# Changing a minibinder against a Bacteroidota cyclic nucleotide-binding protein

The target was a cyclic nucleotide-binding domain-containing protein from Bacteroidota.

Target sequence: MIEPLLNHVSRFCTLAPEKLSLLASYFESRTYKKKTVLLREGERCDEKFFIVRGCIHLYYLRKDGSEQTIDFAIENWWTSDFMAFQHTSPAQFSIRAIEPTEVLCITAEHQQQLLDAVPELNLYFHLMFQKSYAAAQMRLRMLYELSKEELYLDFRDHYPAFLQRVPQYLLASFLGFTPEYLSEIRKRFIS

Starting binder: GDEELQKEVDETLDEIEEKIKNGVPKNEIKANIYFYIYFLIKGFDSEIAKKAQKELLKILEELNK

All structures and effects here came from a prediction model, and real binding may differ.

## Lysine in place of Glu28, phenylalanine in place of Lys42

With these two changes in the binder's second helix, predicted affinity was lower than for the starting design, our first reference. Glu28 had sat near the like charge of the target's Asp157, while Lys42 had formed a salt bridge with the target's Asp71. The mutant could not be placed reliably. Losing that bridge may have outweighed any relief from repulsion.

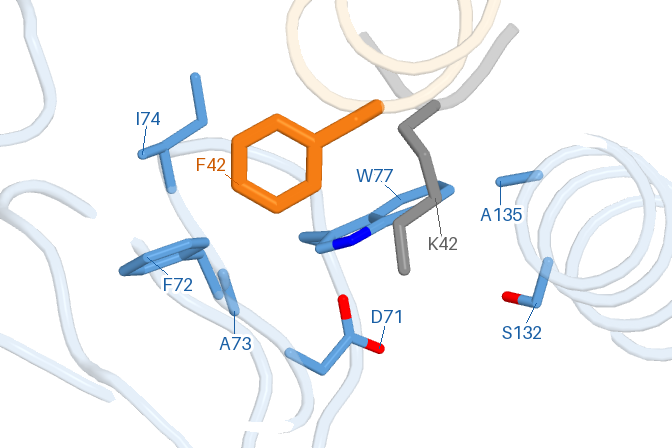
Phenylalanine in place of Lys42 near the target's Asp71 and Trp77, with the old side chain gray, the new one orange and target residues blue. Here and below, any dashes link polar atoms that lie close in one sampled model; the text counts only contacts that most of the models share.

## Phenylalanine in place of Ile41

This mutant also had lower predicted affinity. Ile41, on the same helix, had rested against the target's Lys131, Ala134 and Ala135. No dependable pose emerged, so we can only infer that a rigid ring fitted that surface poorly.

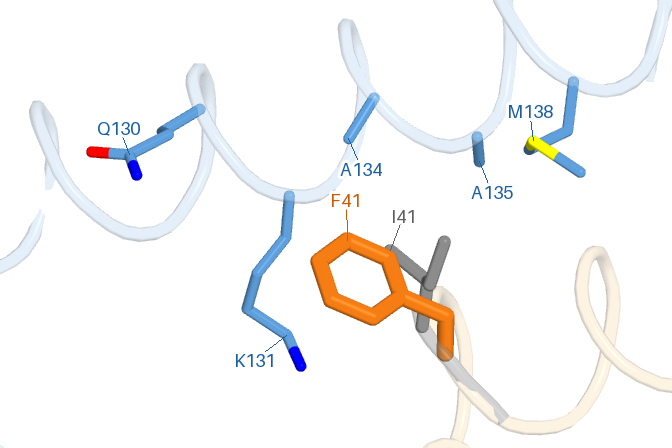
Phenylalanine in place of Ile41, beside the target's Lys131, Ala134 and Ala135.

## Lysine in place of Tyr36

Predicted affinity was higher, and this mutant became the reference. Tyrosine had lain against the target's Pro160 and Phe162, whereas lysine made a backbone hydrogen bond to the target's Tyr159. Next door, the binder's Phe35 traded contact with the target's Phe174 and Leu175 for Leu151, Asp154 and Tyr159. Perhaps removing the ring let the helix settle differently.

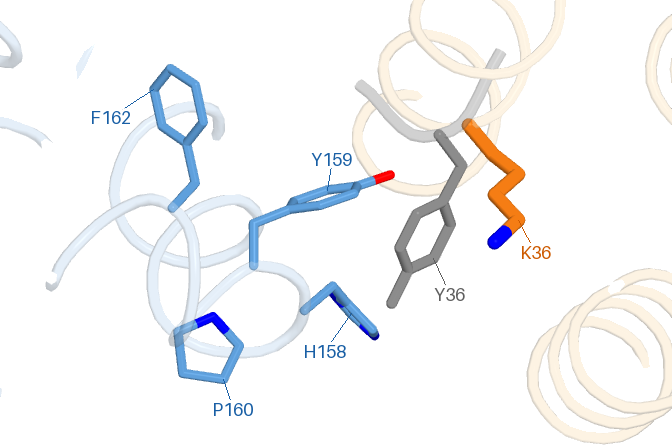
Lysine in place of Tyr36, with the target's Tyr159, Pro160 and Phe162.

## Glutamate in place of Tyr34, tyrosine in place of Lys42

Here predicted affinity was far lower, and the binding mode was uncertain. Tyr34 had covered the target's Met138, Arg141, Met142, Glu145 and Leu146. Glutamate would bring a negative charge to those greasy side chains and to Glu145, while tyrosine could not replace Lys42's salt bridge. Either could have been responsible.

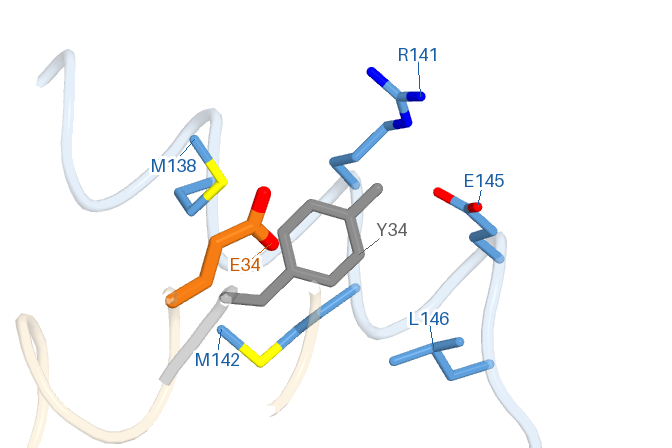
Glutamate in place of Tyr34, laid onto the reference pose by the target's Met138, Met142 and Glu145.

## Leucine in place of Tyr34, proline in place of Lys42

This pair, too, gave far lower predicted affinity and no trustworthy pose. Leucine kept position 34 hydrophobic but offered less surface. Proline removed the charge facing the target's Asp71 and, lacking a backbone amide hydrogen, may have distorted the helix end.

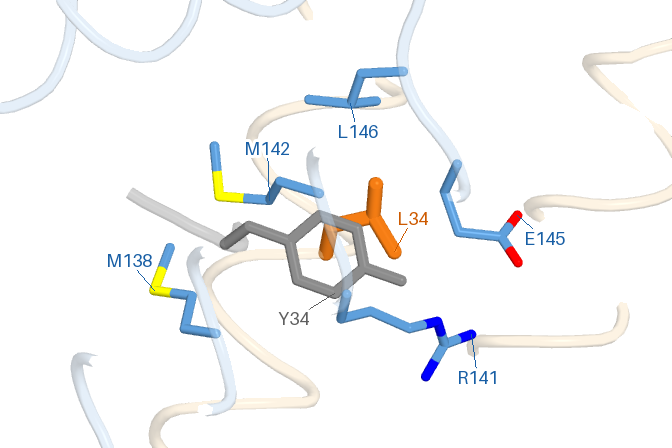
Leucine in place of Tyr34, near the target's Met138, Met142 and Leu146.

## Glutamate in place of Phe44

This change, in the loop after the second helix, gave higher predicted affinity and was carried forward. Phe44 had offered just a backbone hydrogen bond to the target's Lys131, a role that passed to the binder's Gly43. Glutamate formed a salt bridge with the target's Arg11, so an acid seemed to suit this positively charged edge.

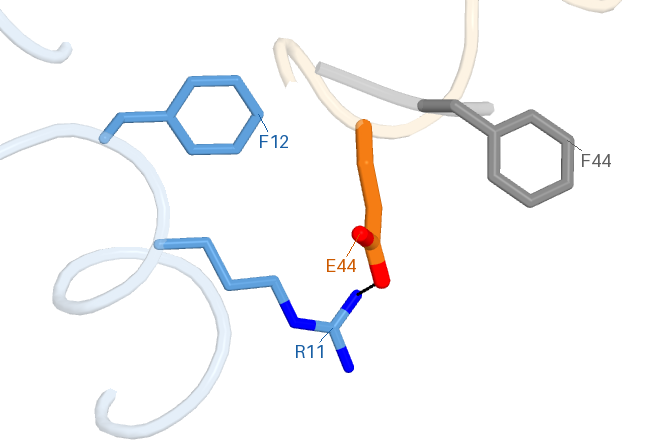
Glutamate in place of Phe44, beside the target's Arg11 and Phe12.

## Phenylalanine in place of Leu40, asparagine in place of Glu44

Together these left predicted affinity far lower, with the binder's position unresolved. Neutral asparagine could not keep the salt bridge to the target's Arg11. Leu40 had only grazed the target's Lys131, so a ring there may instead have disturbed the binder's own packing.

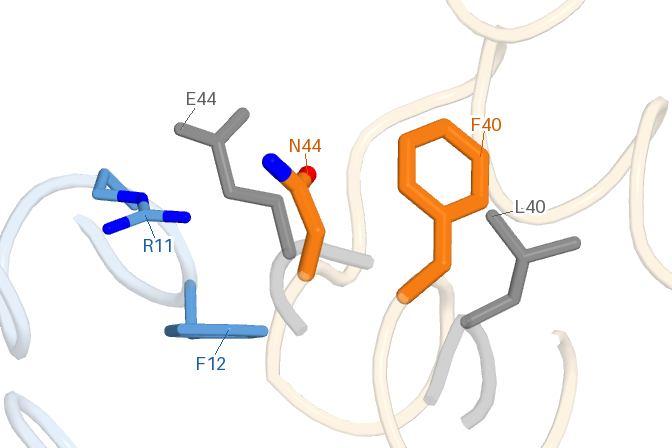
Phenylalanine in place of Leu40 and asparagine in place of Glu44, with the target's Arg11 and Phe12.

## Histidine in place of Glu15, tyrosine in place of Phe35

The mutant's predicted affinity was far lower, and the model settled on no clear arrangement. Glu15, on the first helix, had hydrogen-bonded to the target's His158. Phe35 had nestled among the target's Met142, Leu151, Phe155, Tyr159 and Leu175, where an added hydroxyl might be costly to bury. The two effects could not be separated.

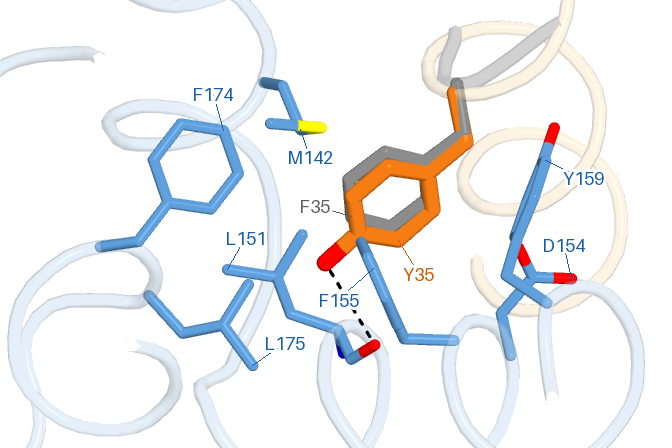
Tyrosine in place of Phe35, among the target's Met142, Leu151, Phe155 and Tyr159.

## Histidine in place of Asn27, tryptophan in place of Tyr38

Predicted affinity was again far lower, although this mutant had a defined pose. Histidine kept the hydrogen bond to the target's Glu150 but lost contact with Leu146. Tryptophan reached the target's Trp77 and Met142, yet gave up tyrosine's hydrogen bond to Asp71. Extra hydrophobic contact apparently did not compensate for these losses.

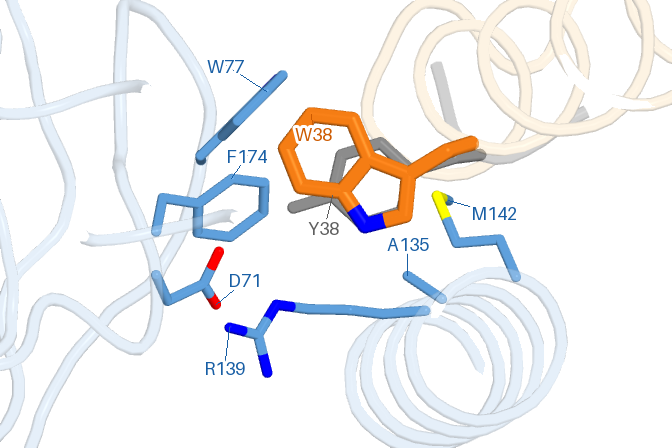
Tryptophan in place of Tyr38, near the target's Asp71, Trp77 and Met142.

## Aspartate in place of Asn27, lysine in place of Asn32

These second-helix changes produced far lower predicted affinity. Asn27 had hydrogen-bonded to the target's Glu150, which aspartate would probably repel. Asn32 had bonded through the backbone to the target's Asp154, and without a credible pose, lysine's effect remained unknown.

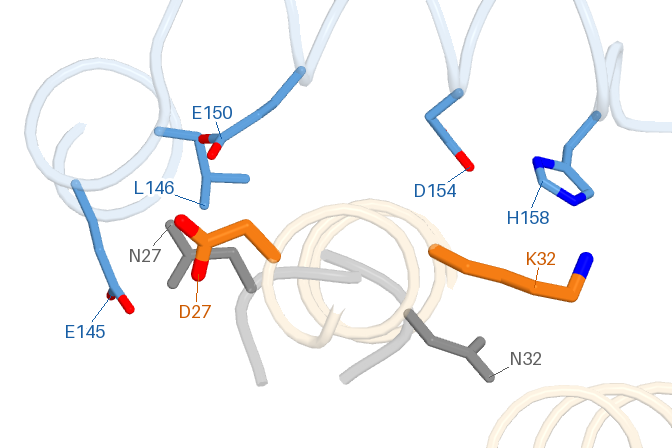
Aspartate in place of Asn27 and lysine in place of Asn32, with the target's Glu150 and Asp154.

## Glutamate in place of Asn64

Predicted affinity was essentially unchanged, and the reference stayed. Asn64, at the end of the third helix, had only brushed the target's Arg141 and Glu145. Glutamate put a like charge near Glu145, but this position was probably too peripheral to matter.

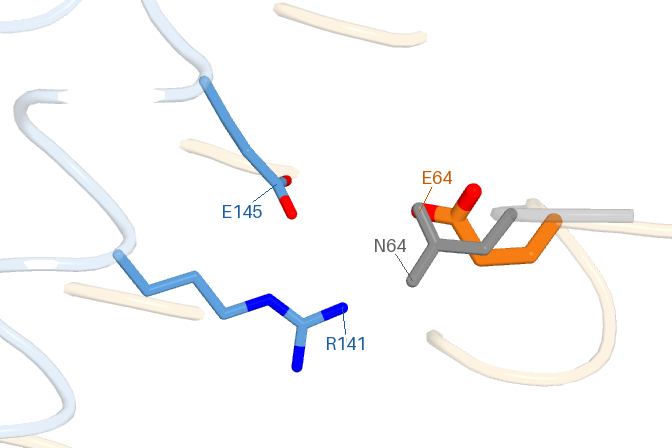
Glutamate in place of Asn64, by the target's Arg141 and Glu145.

## Lysine in place of Ala31, glutamate in place of Ile41

Far lower predicted affinity followed, with no reliable docking. Ala31 had sat against the target's Asp154, where lysine offered a complementary charge but much more bulk. Glutamate placed a charge where isoleucine had covered the target's Ala134 and Ala135. Either change might have spoiled the fit.

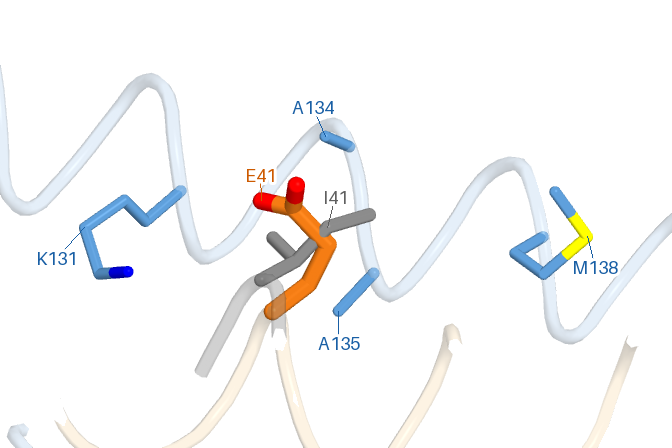
Glutamate in place of Ile41, beside the target's Lys131, Ala134 and Ala135.

## Arginine in place of Tyr38

This change alone made predicted affinity far lower and left the pose in doubt. Tyrosine had bonded to the target's Asp71 while lying against Ala135, Arg139 and Phe174. Arginine could in principle pair with Asp71, but would plausibly repel Arg139 and fill the site less well.

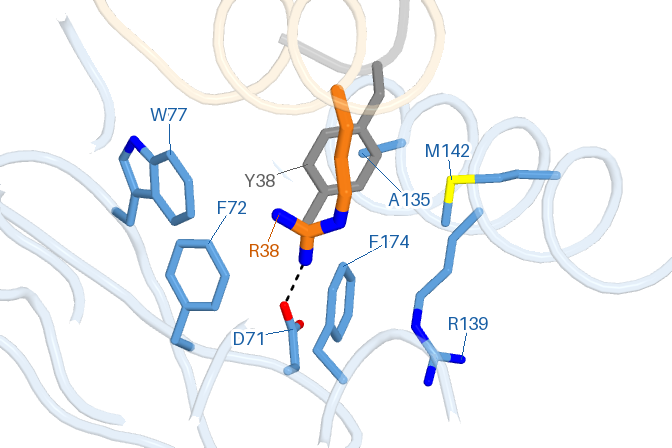
Arginine in place of Tyr38, among the target's Asp71, Arg139 and Phe174.

## Phenylalanine in place of Asn27

For this mutant, predicted affinity was far lower and no convincing complex formed. Asparagine had touched the target's Leu146 and bonded to Glu150. Taken with the histidine and aspartate mutants, this suggested a preference for a small, neutral, polar residue, though only phenylalanine was tested alone.

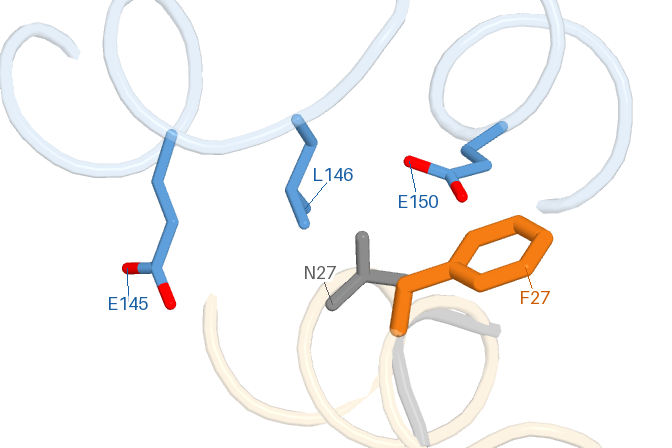
Phenylalanine in place of Asn27, laid onto the reference pose near the target's Leu146 and Glu150.

## Glutamine in place of Asn32, tyrosine in place of Gly43

The pair gave higher predicted affinity and became the reference. The longer glutamine hydrogen-bonded to the target's His158, and tyrosine, at the end of the second helix, reached the target's Ile74. The binder's Lys42 gained a hydrogen bond to the backbone of the target's Phe72, although Asn27 lost its bond to Glu150. Either change, or both, may have helped.

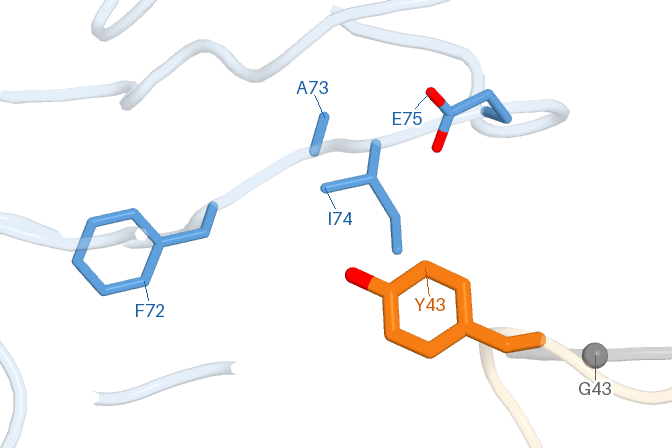
Tyrosine in place of Gly43, beside the target's Phe72 and Ile74.

## Phenylalanine in place of Tyr34, leucine in place of Phe35

Predicted affinity was higher still, and both changes were kept. Phenylalanine covered the same target patch as tyrosine, without the hydrogen bond to Glu145. Leucine retained most of Phe35's neighbours, losing the target's Leu175, while the binder's Phe39 gained contact with the target's Phe162. Nonpolar packing appeared sufficient, but the contacts did not clearly explain the gain.

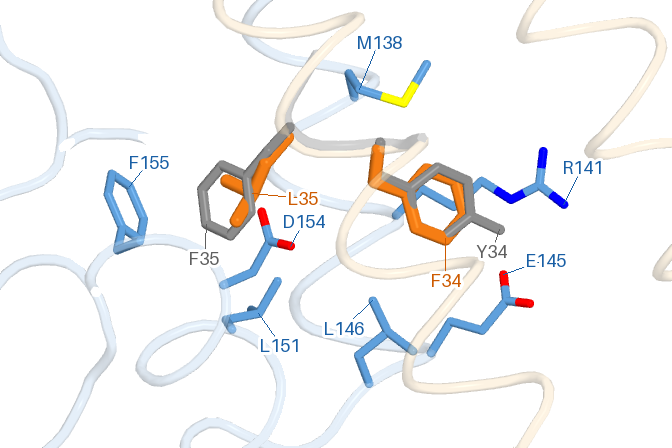
Phenylalanine in place of Tyr34 and leucine in place of Phe35, with the target's Met138, Leu146, Leu151 and Phe155.

## Leucine in place of Ala31

This mutant showed far lower predicted affinity and could not be positioned with confidence. Alanine had made only glancing contact with the target's Leu146, Glu150, Leu151 and Asp154. As with lysine earlier, a larger side chain may have wedged the helix away.

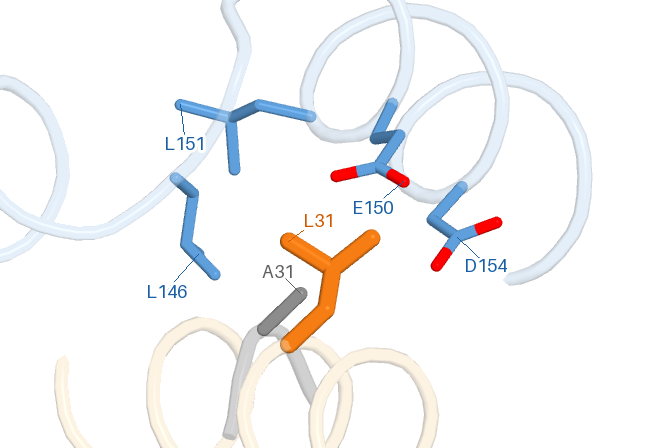
Leucine in place of Ala31, near the target's Leu146, Glu150, Leu151 and Asp154.

## What the predictions favored

The best design carried glutamine in place of Asn32, phenylalanine in place of Tyr34, leucine in place of Phe35, lysine in place of Tyr36, tyrosine in place of Gly43 and glutamate in place of Phe44. Its predicted affinity was far higher than at the start, and its modelled interface was confident.

Final binder: GDEELQKEVDETLDEIEEKIKNGVPKNEIKAQIFLKIYFLIKYEDSEIAKKAQKELLKILEELNK

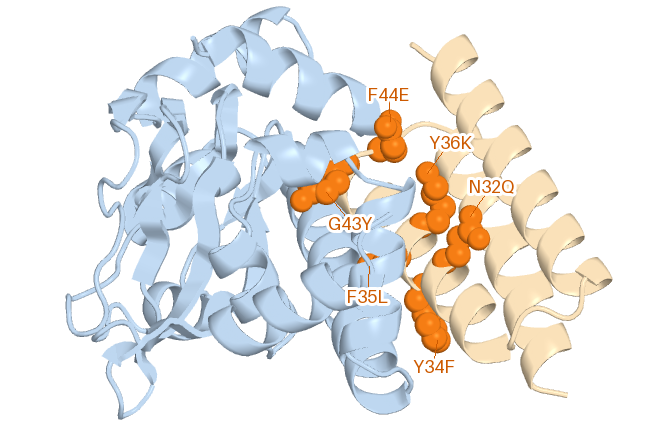
The final complex, with the target pale blue, the binder pale orange and side chains that differ from the start as orange spheres.

The binder's second helix carried most of the interface. The predictions favored hydrophobic side chains at binder positions 34, 35, 39 and 41, facing the target's helices around Ala135, Met138, Met142, Phe155 and Phe162. They favored Tyr38 and Lys42 as partners for the target's Asp71, and lysine over tyrosine at 36. At the edges, the best design had Gln32 at the target's His158, Tyr43 at its Ile74, and an acidic loop, with Asp45 holding the final salt bridge to its Arg11.

The clearest things to avoid, each predicted to weaken binding on its own, were bulk at binder position 31, a phenyl ring at 27 or 41, and arginine at 38. Every mutant lacking Lys42 also fared worse, though always alongside another change.